How does a small protein hold on to a surface that is both oily and acidic? Nonpolar side chains gain from being covered, but the carboxylates among them are comfortable in water, and a partner that displaces that water has to offer something in return. That is the problem posed by our site, a patch of helices and loops on a Bacteroidota protein annotated as a nuclear pore complex subunit. The sequence we use may be just one domain of it.

Here is the target: MEGLELNALKISGNSYRPEVDFNPQTGDLIISGRSILENSPKFYDPIMDWFKAYAHRPAEKTRFHIKLDYFNTSSSKSLLNIIEILDEMHQSGKHIEILWYYSDEDMEELGEDYSHMIDIPFSFLKLN

And here is the starting design, a minibinder of 85 residues: SMTADELRAFLEGKIAEIADLDELLAELAPVLEQIKAGDPNKDQPEQMAEVKKFMKIPYTKRIQVKLERRAQRRASGEGPDAALN

Predicted starting complex, target first:
Amino acid sequence: MEGLELNALKISGNSYRPEVDFNPQTGDLIISGRSILENSPKFYDPIMDWFKAYAHRPAEKTRFHIKLDYFNTSSSKSLLNIIEILDEMHQSGKHIEILWYYSDEDMEELGEDYSHMIDIPFSFLKLN
Amino acid sequence: SMTADELRAFLEGKIAEIADLDELLAELAPVLEQIKAGDPNKDQPEQMAEVKKFMKIPYTKRIQVKLERRAQRRASGEGPDAALN
Repeated sequence: MEGLELNALKISGNSYRPEVDFNPQTGDLIISGRSILENSPKFYDPIMDWFKAYAHRPAEKTRFHIKLDYFNTSSSKSLLNIIEILDEMHQSGKHIEILWYYSDEDMEELGEDYSHMIDIPFSFLKLN
Repeated sequence: SMTADELRAFLEGKIAEIADLDELLAELAPVLEQIKAGDPNKDQPEQMAEVKKFMKIPYTKRIQVKLERRAQRRASGEGPDAALN
């Protein structure tokens, strides 16, 4: 009964907070939109808790899709904290990859900087 | 070979000495390659943990600088970021 104890995490997005669609059964975890949050920990701390629970019994393959158009400095720290949880899972032998989507050079370069801090393989996917 | 404590002190010293991220990474790349290319029996888990921890410092700093510049463009009403207000 792998992954059946953890519910999917779905959060609707708006112009200031991202949409979240995490499926623990398939391992497809998607965050998309904009993250322009003044109190980033209020939004991200429950997501961190979800990831910590997910780490106990992850899907066979985890694909974290980061499709953010924009994020502010507060959100960047929360995103790093999430990525560090995934990196710990990867170091323990779990199959983790990150798909970083970008439409401009600023977002591409931000993704590249994150990729240099951890061992998880990144795939960079240009949006039109 | 260095202990993890010795490696940490060396890396912290380089961060304090070299402010420019690209210059810092160019200075450290050969050292990091030597650590990774060494005999697997010589690459201690503690040394690799210090390398990983150290690399987060300059990249986190570069991310913050890039985001601050993007926020300034957004606040000034210039460029594509202005639409995010």

Every structure and every binding outcome you will meet is a computer prediction, and none has been measured.

In the starting model, the binder lays its third helix across the site. At one end, binder K52 forms salt bridges with target D87 and D119, and binder K56 with target E84. In the middle, binder Y59, I63 and L67 cover a strip that includes target F71, L110, Y114, H116 and M117. Alongside them, binder R62, K66, R70 and R73 meet the target's acidic D104, D106, E109 and D113. At the far end, binder R74, and D81 and L84 from the fourth helix, rest against the target's loops. We compare each mutant with the best design so far, which for now is this one.

We begin with Y59->R, in the binder's third helix, and predicted binding is weaker. The tyrosine lies against target D113, H116 and M117. Arginine stays in contact with H116 and M117 and makes a salt bridge to D113, while farther along the helix binder R70 loses its bridge to target D106. A new ion pair looks attractive on paper, but it seems not to repay the loss of a broad, rigid ring and the disturbance elsewhere. We keep the tyrosine.

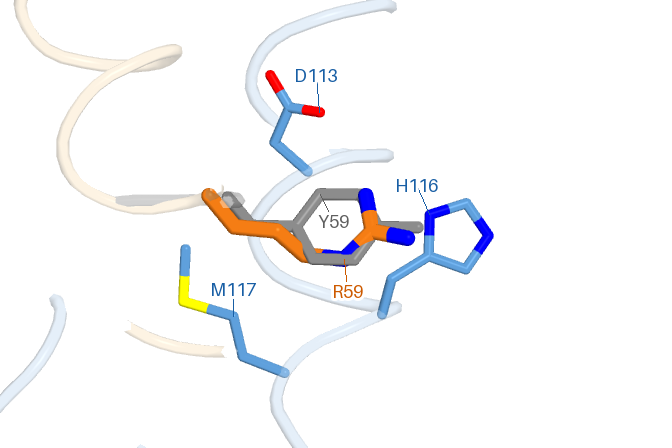
Y59->R beside target D113, H116 and M117, with the old side chain in gray, the new one in orange and the target's residues in blue. In every panel, a dashed line is a polar contact in that particular model; the text counts only contacts that most of the models share.

About a turn along the helix, R62->Y is a predicted loss. Arginine leans on target D113 and pairs with its charge, whereas tyrosine only grazes it. Binder I63 picks up contact with target M117, and binder R70 with target M107, without making up the difference. A plausible reading is that a bulky, neutral ring is a poor neighbor for this acidic stretch, and the substitution is dropped.

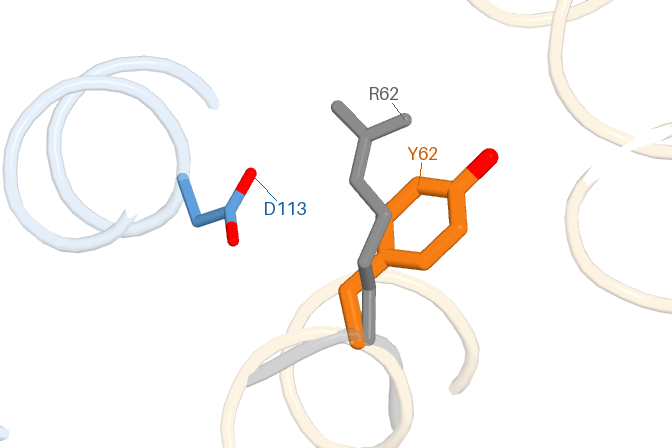
R62->Y on the binder, shown with target D113.

At the same position, R62->K is predicted to be tolerated, with no real change. Lysine also gives up the salt bridge and only grazes target D113, and binder K66 loses its bridge to target E109. So the missing bridge to D113 cannot by itself explain the tyrosine result. What lysine and arginine share is a flexible chain with a positive charge, which may be enough near carboxylates even without a close pairing. With nothing gained, R62 stays.

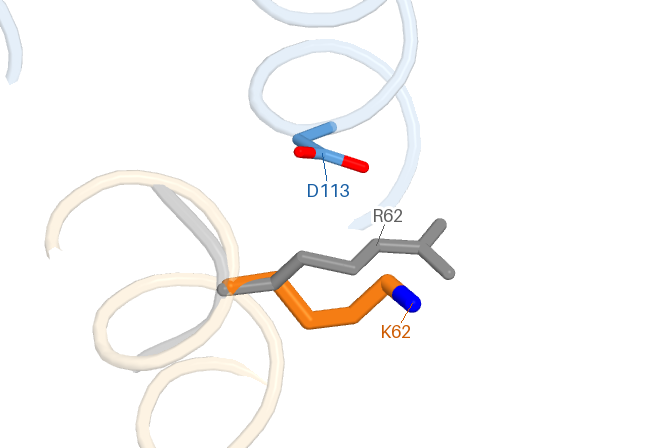
R62->K on the binder, shown with target D113.

Now consider P58->V, also in the third helix. This mutant is favored by the calculation. Neither proline nor valine makes a lasting contact with the target, and the contact that does change is distant: binder L84 trades its packing against target R34 for a backbone hydrogen bond to that residue. The contacts offer little explanation. Proline has no amide hydrogen to give to a helix, however, so we might infer that replacing it steadies the backbone right beside Y59. V58 is carried forward in the new best design so far.

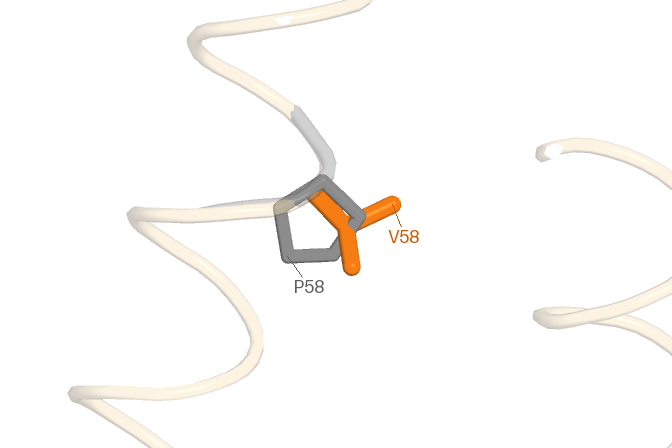
P58->V on the binder, with no target residue near enough to be drawn.

On that background, D20->A, in a binder loop, is predicted to be damaging. Neither side chain has a stable contact with the target, yet binder K52 loses its salt bridge to target D87, and the hydrogen bond from binder L84 to target R34 disappears. Aspartate often helps to organize turns, so the effect could travel through the binder's fold, though the contacts do not show how. We retain D20.

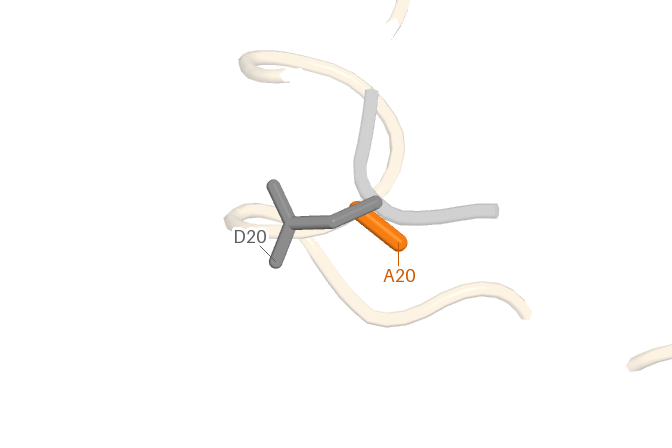
D20->A in a binder loop, with no target residue close enough to appear.

Back on the third helix, K66->D reverses a charge, and the calculation disfavors it. Lysine forms salt bridges with target E109 and D113 while its hydrocarbon stem lies against target L110. Aspartate loses all of this and places a negative charge near those same carboxylates. Repulsion and lost packing probably both contribute. Notice how well lysine matches a mixed surface, with a greasy stem for the leucine and a charged tip for the acids. It remains in place.

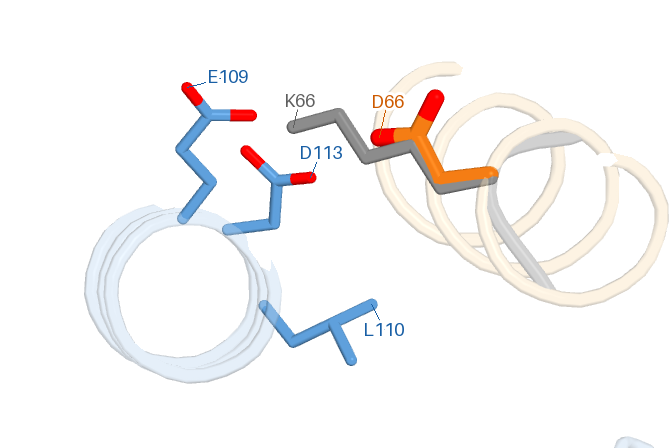
K66->D with target E109, L110 and D113 around it.

Next door, L67->P gives a large predicted loss. Leucine nestles against target F71 and L110. Proline keeps F71 but leaves L110, meeting target N72 and T73 instead, with a backbone hydrogen bond to target Y70. Its neighbors rearrange too. Binder I63 leaves target D113 for L80 and a backbone hydrogen bond to S76, binder Q64 gains a backbone hydrogen bond to target T73, and binder K52 loses its bridge to target D87. The likely cause is that proline distorts the helix in the middle of the binding face and changes how it sits. New contacts need not mean a better fit, and we keep L67.

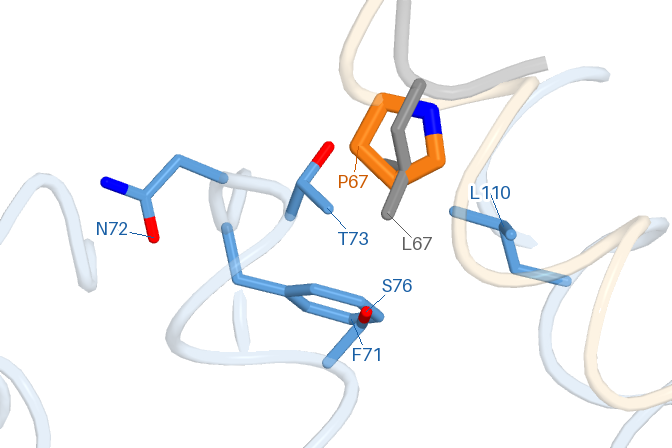
L67->P among target F71, N72, T73, S76 and L110.

Earlier in the same helix, M48->K leaves predicted binding about the same. Neither methionine nor lysine holds a contact with the target. Elsewhere, binder K36 gains hydrogen bonds to the backbone of target H116 and I118, but these bring no evident benefit, perhaps because they replace similar bonds to water. The substitution is not adopted.

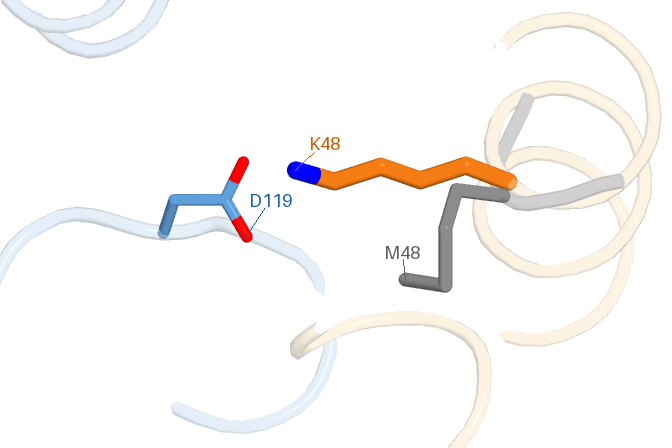
M48->K on the binder, shown with target D119.

The same exchange two turns along, M55->K, is predicted to be advantageous. Both side chains only brush target H116 and M117, and the backbone hydrogen bond between binder L84 and target R34 is lost, so direct contacts do not account for the gain. Lysine may suit a partly exposed rim better than methionine does, or its charge may be drawn to the acidic target from a distance. If charge is the reason, placement matters, since lysine at position 48 makes no difference. The best design so far now carries both K55 and V58.

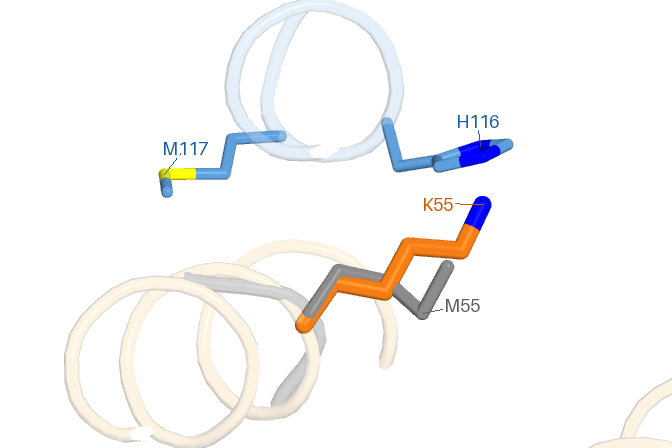
M55->K next to target H116 and M117.

Moving to the fourth helix, L84->N is neutral in the calculation. In the best design so far, this leucine rests against target Y70, while asparagine has no persistent partner. Giving up a nonpolar contact at no apparent cost suggests that this edge of the interface bears little load. The design keeps L84.

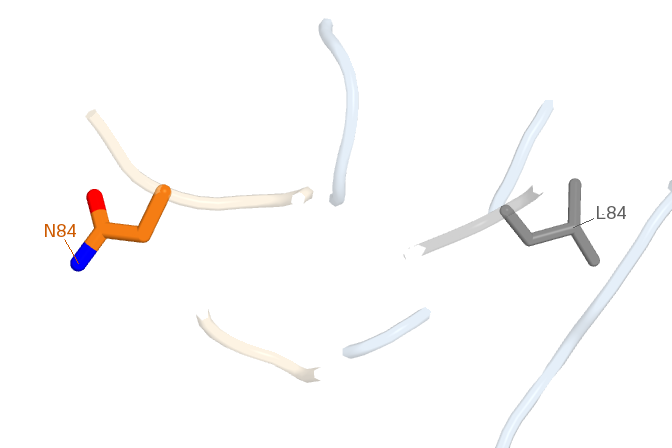
L84->N, with the old binder laid onto the new pose and no target residue near enough to be drawn.

We return to position 59 with Y59->T, and predicted binding is much weaker. Threonine still touches target D113 and M117 but no longer reaches H116. Binder K55 settles against that histidine without rescuing the mutant. Compare arginine, which is long enough to keep H116 and suffers a smaller predicted loss. Together they suggest that this position needs reach, and that an aromatic ring supplies it best of the three. Threonine's modest taste for helices may add to the cost. Y59 stays.

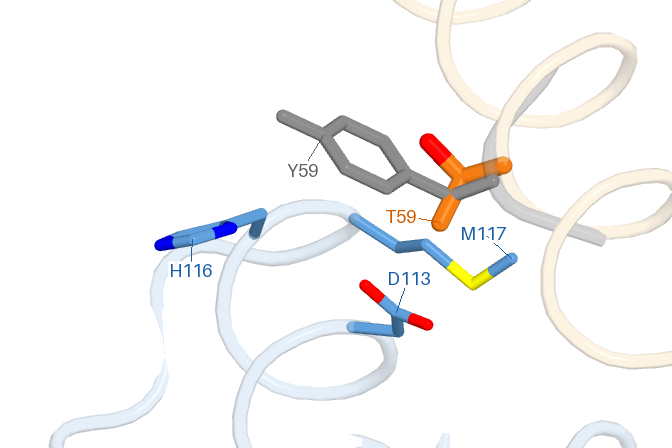
Y59->T facing target D113, H116 and M117.

Toward the far end of the third helix, A71->E is predicted to be tolerated, with neither gain nor loss. Alanine scarcely reaches target Y70, and glutamate makes a hydrogen bond to it. That bond may be worth little in competition with water, or it may be offset by bringing negative charge toward an acidic target. We stay with alanine.

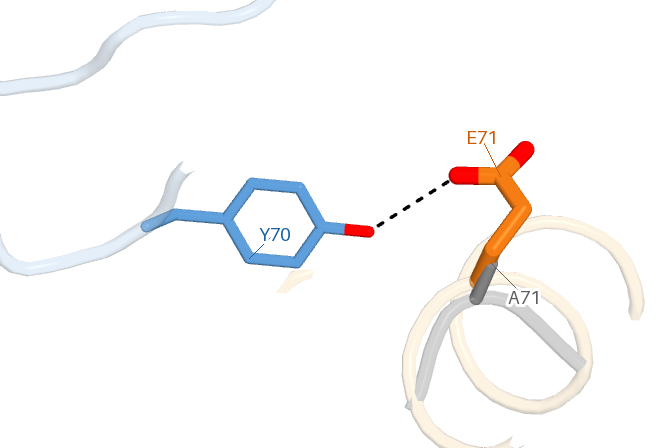
A71->E on the binder, beside target Y70.

A turn farther on, R74->L makes no appreciable difference to predicted binding. In the best design so far, the arginine lies against target Y70, and leucine makes no lasting contact at all. As with binder L84, a peripheral contact with this tyrosine appears dispensable, at least when removed on its own. The leucine is not carried forward.

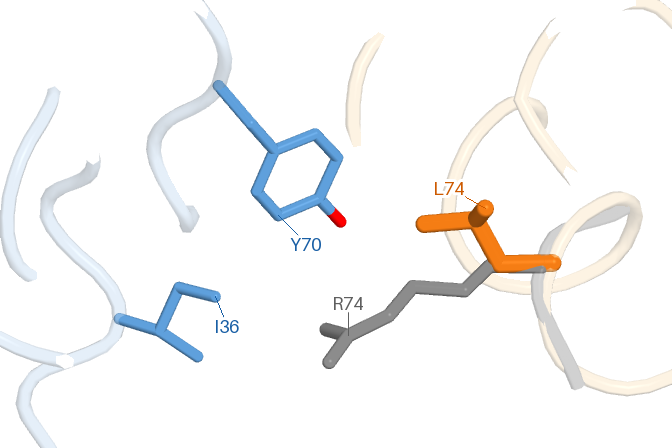
R74->L shown with target I36 and Y70.

Near the middle of the helix, Q64->T comes out level with the best design so far in the calculation. Glutamine skims target T73 and K77, and the shorter threonine skims only T73. There seems to be little here to lose, and Q64 is retained.

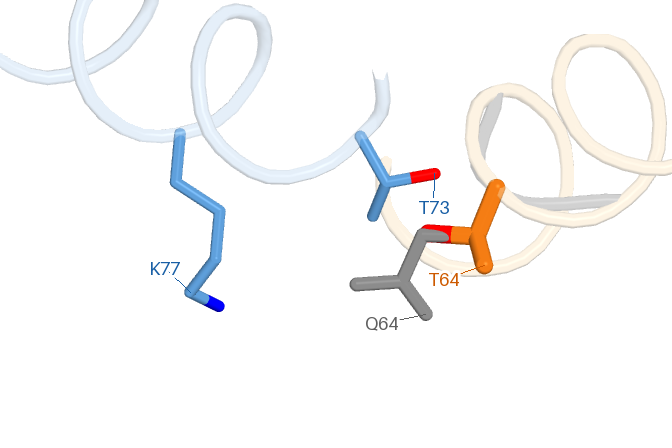
Q64->T shown with target T73 and K77.

With Q64->N, predicted binding is again essentially unchanged. Asparagine keeps the amide on a shorter stem, and it lightly touches target T73 and S76 where glutamine touches T73 and K77. Exchanging one glancing contact for another apparently counts for little, so the design stays as it is.

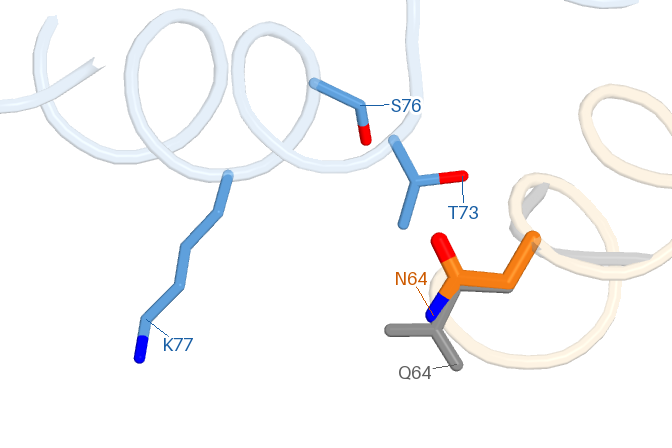
Q64->N shown with target T73, S76 and K77.

Q64->E keeps the shape and adds a negative charge, and it too is predicted to be tolerated without any gain. You might expect a salt bridge to target K77, but glutamate remains only loosely in touch with T73 and K77. Meanwhile, binder R70 loses a hydrogen bond to the backbone of target D69. Position 64 seems indifferent among these polar side chains, probably because none engages the target closely. We keep the glutamine.

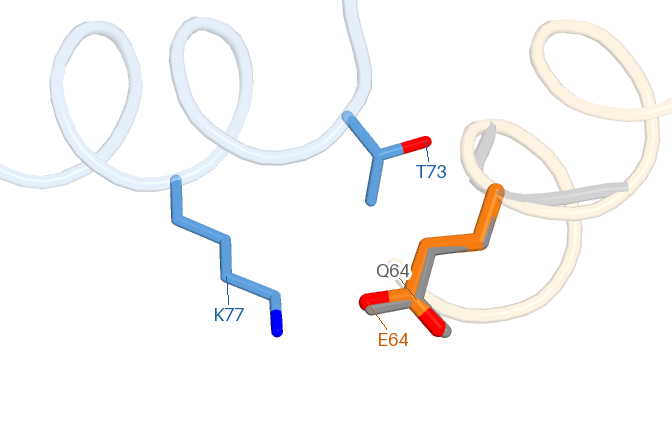
Q64->E shown with target T73 and K77.

The substitution R74->K preserves the positive charge, and the calculation has no preference between the two. Lysine gives up the arginine's contact with target Y70 and just brushes target I36. Since leucine is also tolerated here, neither the charge nor that contact appears essential. R74 remains.

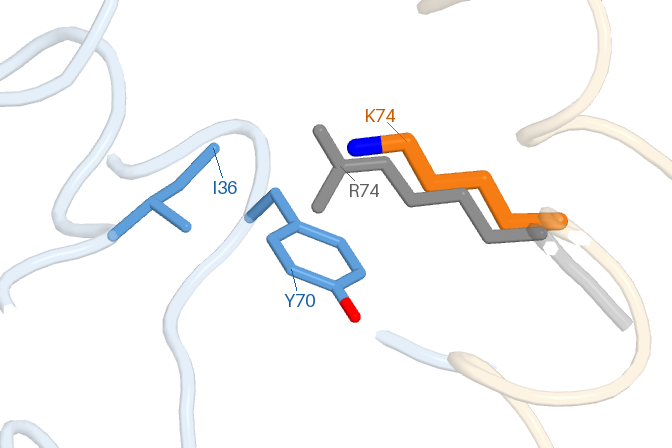
R74->K shown with target I36 and Y70.

The best design overall therefore carries P58->V and M55->K, and its sequence is: SMTADELRAFLEGKIAEIADLDELLAELAPVLEQIKAGDPNKDQPEQMAEVKKFKKIVYTKRIQVKLERRAQRRASGEGPDAALN

Its predicted binding is far stronger than that of the starting design, and its interface is modelled with confidence. Each substitution brings a predicted gain at the step where it enters, although neither new side chain makes a firm contact with the target.

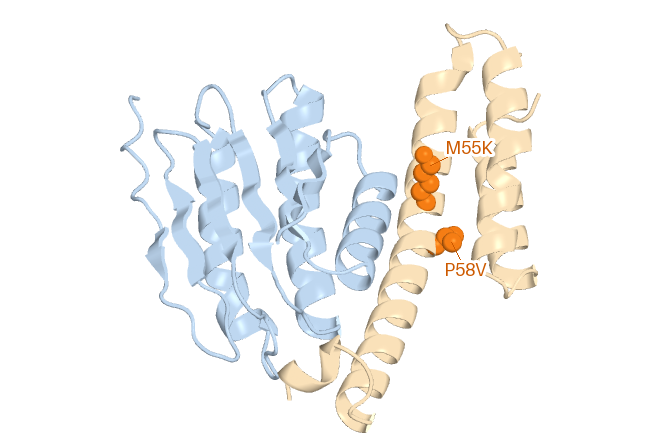
The whole final complex, with the target in pale blue, the binder in pale orange and the side chains from M55->K and P58->V as orange spheres.

So what does this target want from a binder? The predictions favor an unbroken helix with large, water-avoiding side chains down its center: an aromatic ring at binder position 59 that spans target D113, H116 and M117, and aliphatic residues at 63 and 67 over target F71, L110 and Y114. Around that center they favor long, positive side chains, with lysine at binder position 66 and arginine or lysine at 62, both near target D113. In the model, binder K52 and K56 extend this pattern to target D87, D119 and E84, and binder R70 and R73 extend it to the acids D104 and D106 of the target. The case for those residues, and for I63, rests on contacts alone, since none is substituted.

Beside the binding face, the predictions prefer valine to proline at binder position 58 and lysine to methionine at 55, and they favor keeping the loop aspartate at 20. Positions 48, 64, 71, 74 and 84 accept the substitutions tried without improving. What the predictions advise against is proline within the binding helix, a negative charge at 66, tyrosine in place of the positive charge at 62, and trading away the ring at 59, above all for a short side chain.